# Side-chain substitutions in a minibinder against a bacterial phosphoglycerate mutase

Our target is a phosphoglycerate/bisphosphoglycerate mutase from Alphaproteobacteria.

Here is its sequence: MTSQLPSILVIRHGETQWNVAGRLQGFRDTPLTVNGIRQALAVAVRLSSVLEELHGAGFWVSPLGRARQTASILADTWSVPFEDFVEEKGLSERSYGVWEGLSLEEVQRQLPDQFEANEADPWNYCMPGGESRTAFTDRVRAWLDGLDASRPHVVVTHSGSLRALRGIYTRASGDTILTYREPQTAAFLLSEGKETMLNPSSTLLRAMGCEGGGRTVAI

And here is the starting minibinder, 88 residues long: SLTLEEKAVELLETAKEFYEENGKNPDFRANAEKTISYIKSGREVVKEMGEKGEELRRLVKVLARKLLKEMREAGLDSEELIEIINSD

The site on the target is mostly helical. It takes in residues between R38 and S48, the pair D76 and T77, and a stretch from P200 to G209. Every structure and effect we discuss is computed rather than measured, and comes from comparing predicted interfaces. Each candidate makes one substitution in the baseline, our best binder so far.

## R58T

In the presence of R58T, predicted binding appears greatly enhanced. The starting binder has no reliable placement on the target, whereas now T58, on binder helix 3, rests against target V45. A compact threonine plausibly suits that nonpolar spot better than a long, charged arginine. We carry R58T forward.

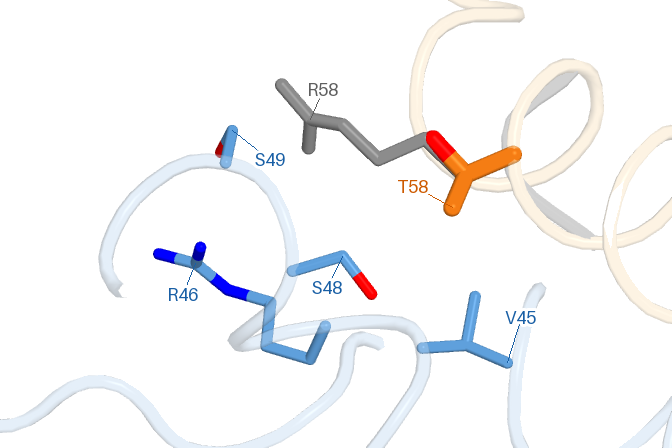
R58T near target V45, R46 and S48, with the old side chain gray, the new one orange and target residues blue. The close-ups each come from a single predicted structure, whose polar contacts are dashed; a bond that most other predictions lack is treated as absent in the text.

## E13N

Here is the call for E13N: predicted binding is down. On binder helix 1, E13 lies against target A207, but N13 only grazes R206 and A207. Binder V9 also leaves target R206, while binder K16 moves away from target M208 and R38. The helix seems to sit less snugly, so we keep E13.

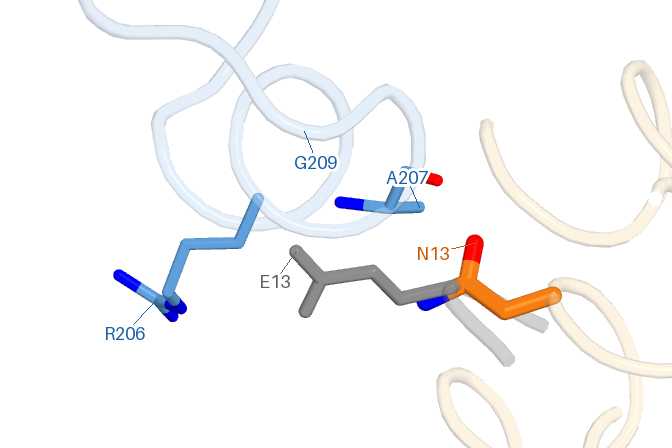
E13N beside target R206, A207 and G209.

## K16V

Following K16V, the modelled complex is much more stable. K16, on binder helix 1, touches target M208 but puts a positive charge near target R38. Valine keeps the M208 contact without that repulsion, which probably explains the gain, even though binder V9 loses touch with target A207. K16V joins the baseline.

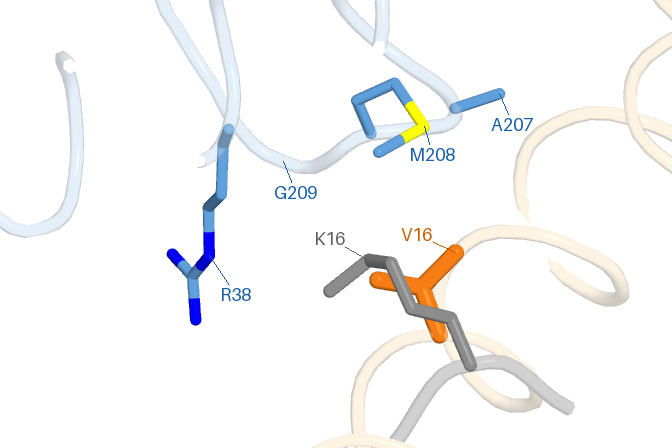
K16V with target R38, A207 and M208.

## E55G

Against the target, the E55G variant is predicted to perform far worse than the baseline. Consider what E55 does from binder helix 3. It forms a salt bridge with target R46, hydrogen-bonds to target S201, including its backbone, and nestles against both residues and L204. Glycine has no side chain to do this work, and the binder no longer docks convincingly. E55 stays.

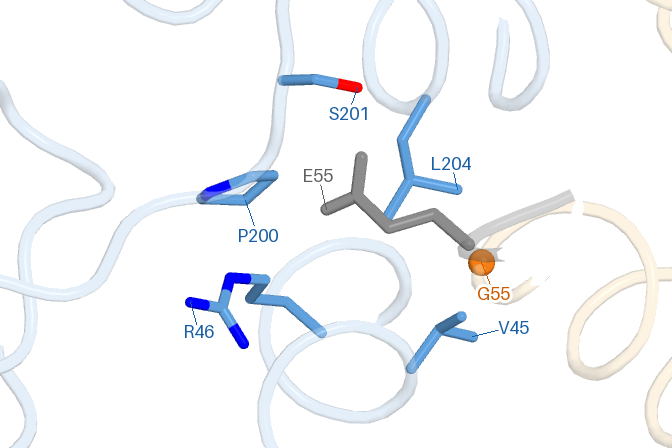
E55G among target R46, S201 and L204.

## E55Y

In terms of predicted binding, E55Y makes the binder far inferior to the baseline. Again, no dependable complex emerges. Tyrosine offers bulk and a hydroxyl, but these apparently cannot replace a carboxylate between target R46 and S201. We retain the glutamate.

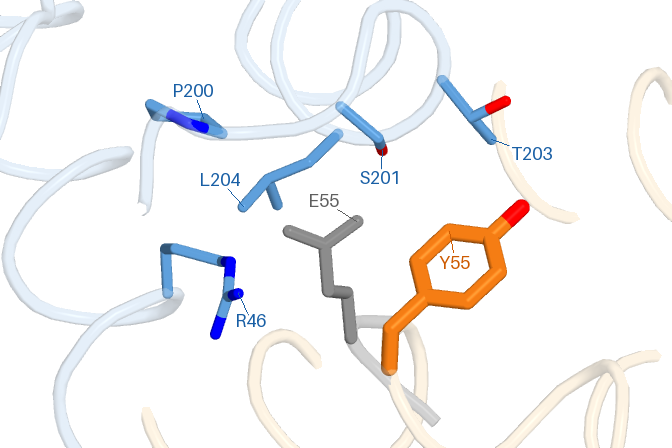
E55Y laid onto the baseline's pose, near target R46, S201 and L204.

## E20D

On the matter of E20D, computed binding is essentially unaffected. Either acid reaches from binder helix 1 to form a salt bridge with target R38, so the shorter one seems sufficient. Binder V16 loses its contact with target M208, at no evident net cost. The baseline keeps E20.

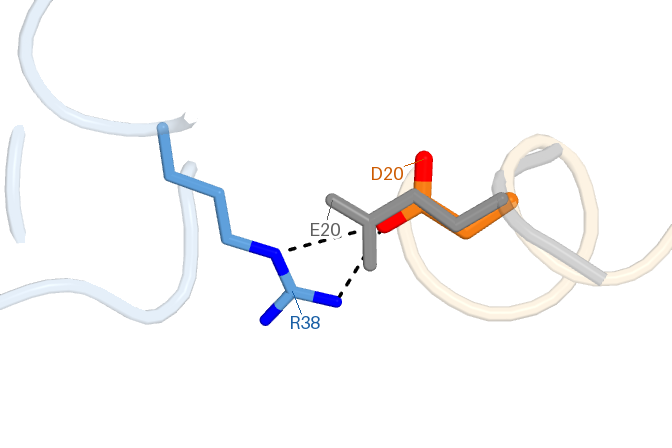
E20D and target R38.

## L59Y

In the presence of L59Y, predicted binding appears sharply diminished. L59, on binder helix 3, sits among target V45, L204 and M208. Tyrosine touches these and adds A207, and binder E13 gains contact with target R206. But binder V16 comes off target M208, binder V62 comes off target V45, and binder K66 loses its hydrogen bond to target T77. The ring may be wedging the surfaces apart. Leucine stays.

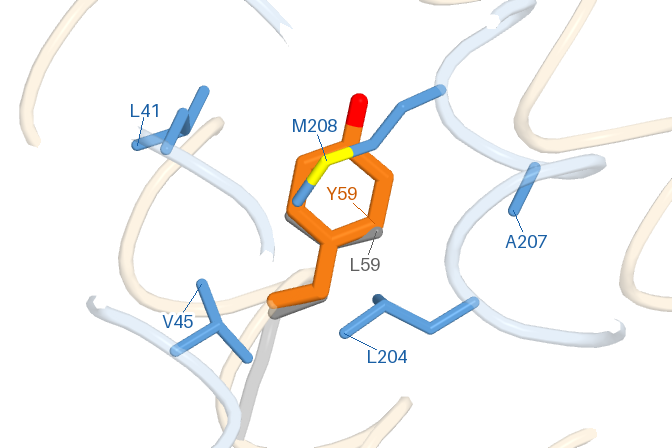
L59Y among target V45, L204, A207 and M208.

## K66H

The call for K66H is that modelled binding is down. K66, on binder helix 3, forms a salt bridge with target D76, and both touches and hydrogen-bonds to target T77. Histidine hardly reaches either residue. Being shorter and mostly uncharged, it is probably a poor partner for the aspartate, and we keep lysine.

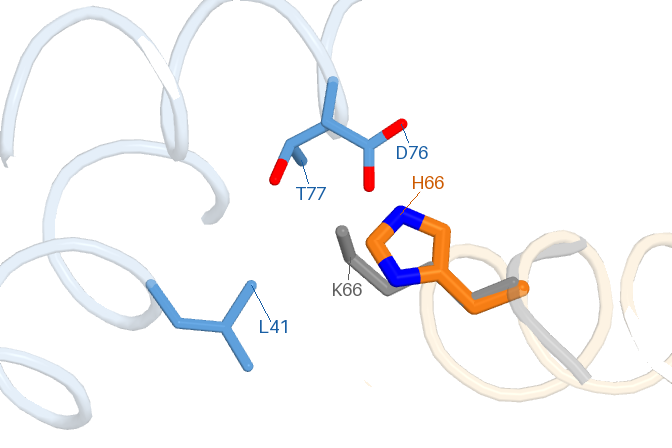
K66H near target L41, D76 and T77.

## E13N, with V16 present

Following E13N on this baseline, the complex is predicted to be more stable. Here binder E13 touches target A207 and G209, with a hydrogen bond from its own backbone to that of A207. N13 gives up G209, but still touches A207 and hydrogen-bonds to its backbone.

These contacts do not clearly explain the gain. Notice, though, that only K16V separates this test from the earlier one, so the effect at position 13 seems to depend on its neighbour one helical turn away. We carry E13N forward.

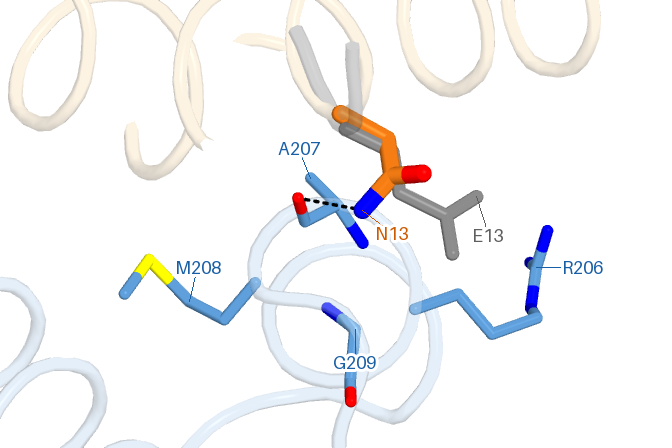
E13N alongside target R206, A207, M208 and G209.

## V16W

Against the target, the V16W variant is expected to perform worse than the baseline. Tryptophan keeps valine's contact with target M208 and adds target L41, so the contacts alone do not explain the loss. Perhaps the large ring fits awkwardly. V16 remains.

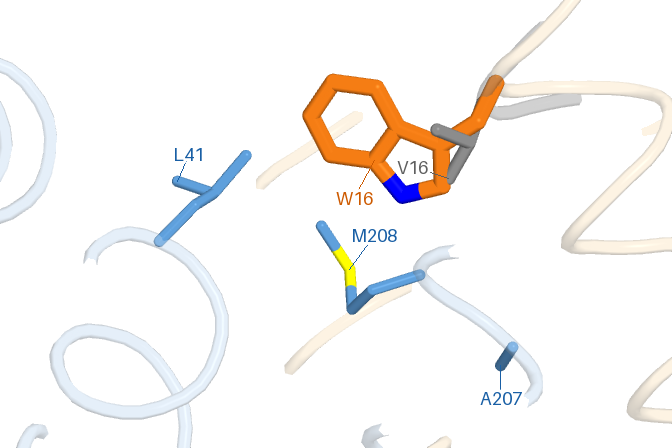
V16W with target L41, A207 and M208.

## E55I

In terms of modelled binding, E55I leaves the binder far inferior to the baseline. Isoleucine's side chain cannot reproduce glutamate's bonds to target R46 and S201, and the binder's placement becomes uncertain. Taken with glycine and tyrosine, this suggests a need for charge and hydrogen bonding together. We keep E55.

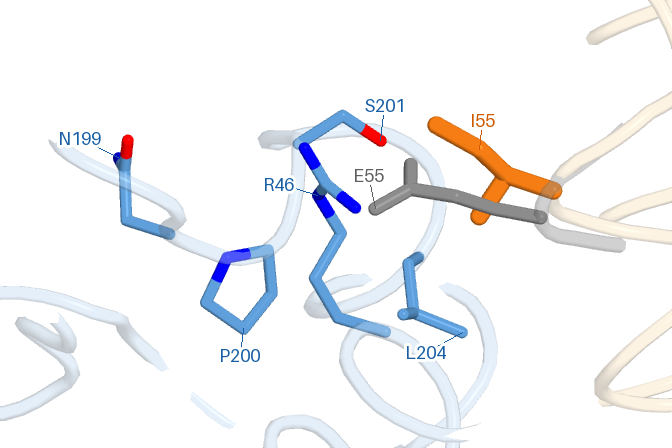
E55I laid onto the baseline's pose, beside target R46, S201 and L204.

## E80S

As for E80S, predicted binding is about the same. Position 80 is on binder helix 4, where neither residue makes lasting contact with the target. Binder K66 does lose its contacts with target T77, hinting that its salt bridge to D76 may matter more. The baseline is unchanged.

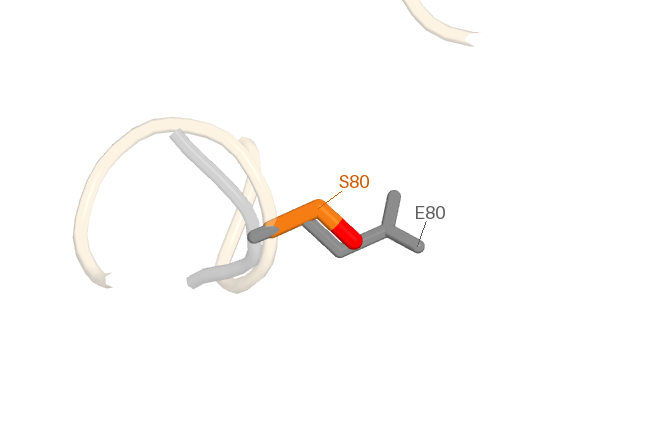
E80S, with no target residue close enough to be drawn.

## L56K

With L56K present, computed binding appears greatly diminished. L56, on binder helix 3, leans against target T203 and L204. With lysine there, the binder finds no well-defined position, probably because burying a charge against this largely nonpolar patch is costly. L56 stays.

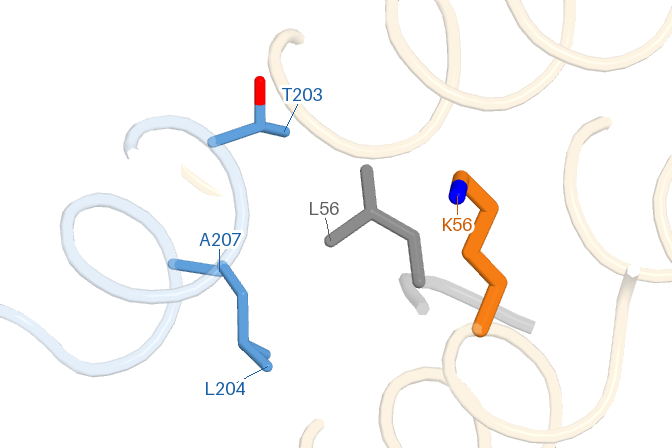
L56K near target T203, L204 and A207.

## L59M

Here is the call for L59M: predicted binding is roughly flat. Methionine keeps leucine's contacts with target L204 and M208, and trades V45 for A207. Target A207 also gains a contact with binder V9 and a hydrogen bond between its backbone and that of binder N13. Binder K66 picks up target L41, while binder E55 loses its packing against target R46 but keeps the salt bridge. A flexible nonpolar chain seems to fit where tyrosine does not. With no clear gain, we keep L59.

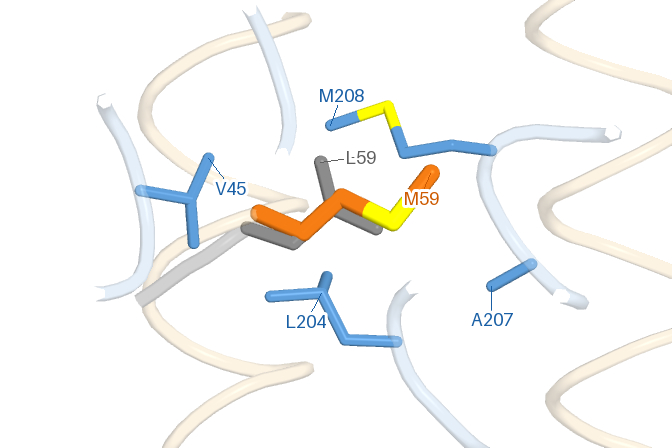
L59M among target V45, L204, A207 and M208.

## N13I

Following N13I, the predicted complex is less stable. Asparagine rests on target A207 and hydrogen-bonds to its backbone. Isoleucine rests on target G209 instead, and bonds to A207 only backbone to backbone. A small polar side chain may suit this edge better, so N13 remains.

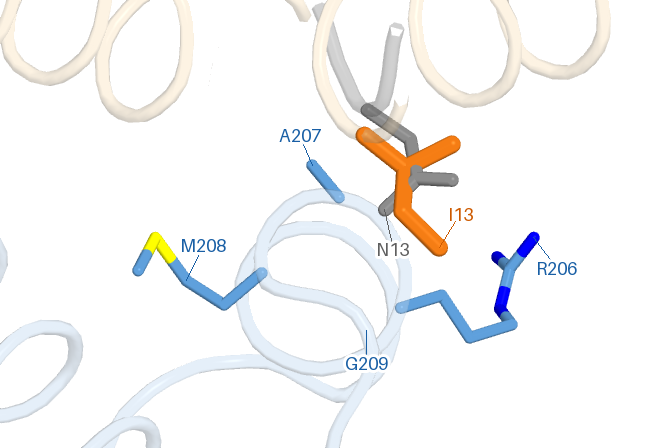
N13I beside target R206, A207 and G209.

## What this target wants from a binder

Our best design overall carries R58T, K16V and E13N, and is predicted to bind far better than the start, with a well-defined interface.

Here is its sequence: SLTLEEKAVELLNTAVEFYEENGKNPDFRANAEKTISYIKSGREVVKEMGEKGEELRTLVKVLARKLLKEMREAGLDSEELIEIINSD

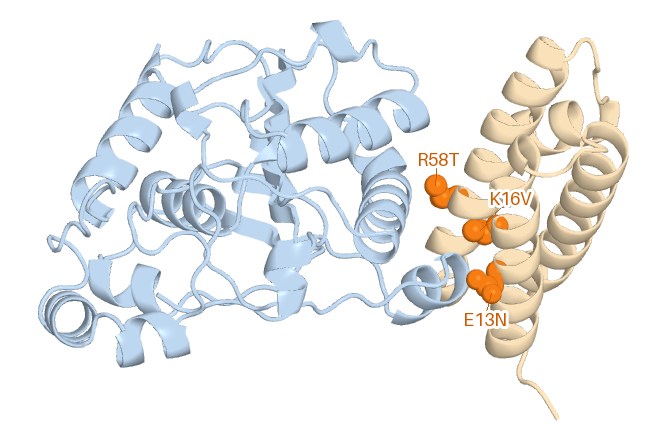
The whole final complex, with the target pale blue, the binder pale orange and the side chains changed by E13N, K16V and R58T as orange spheres.

On binder helix 3, the predictions favor glutamate at 55 for target R46 and S201, leucine at 56 for T203 and L204, and a compact threonine at 58 for V45. They favor leucine or methionine at 59 against target L204 and M208, and lysine at 66 for D76.

On binder helix 1, they favor a small nonpolar residue at 16 beside target M208, either acid at 20 for R38, and, once V16 is present, asparagine at 13 for A207. The modelled interface also includes untested binder positions: E5 and V9 at target R206, V62 at target V45 and T77, and K69 at target D76.

Finally, the predictions argue against removing the binder's carboxylate at 55, placing positive charge at 16, 56 or 58, or putting large aromatic rings at 16 or 59. They also disfavor isoleucine at 13 and histidine at 66.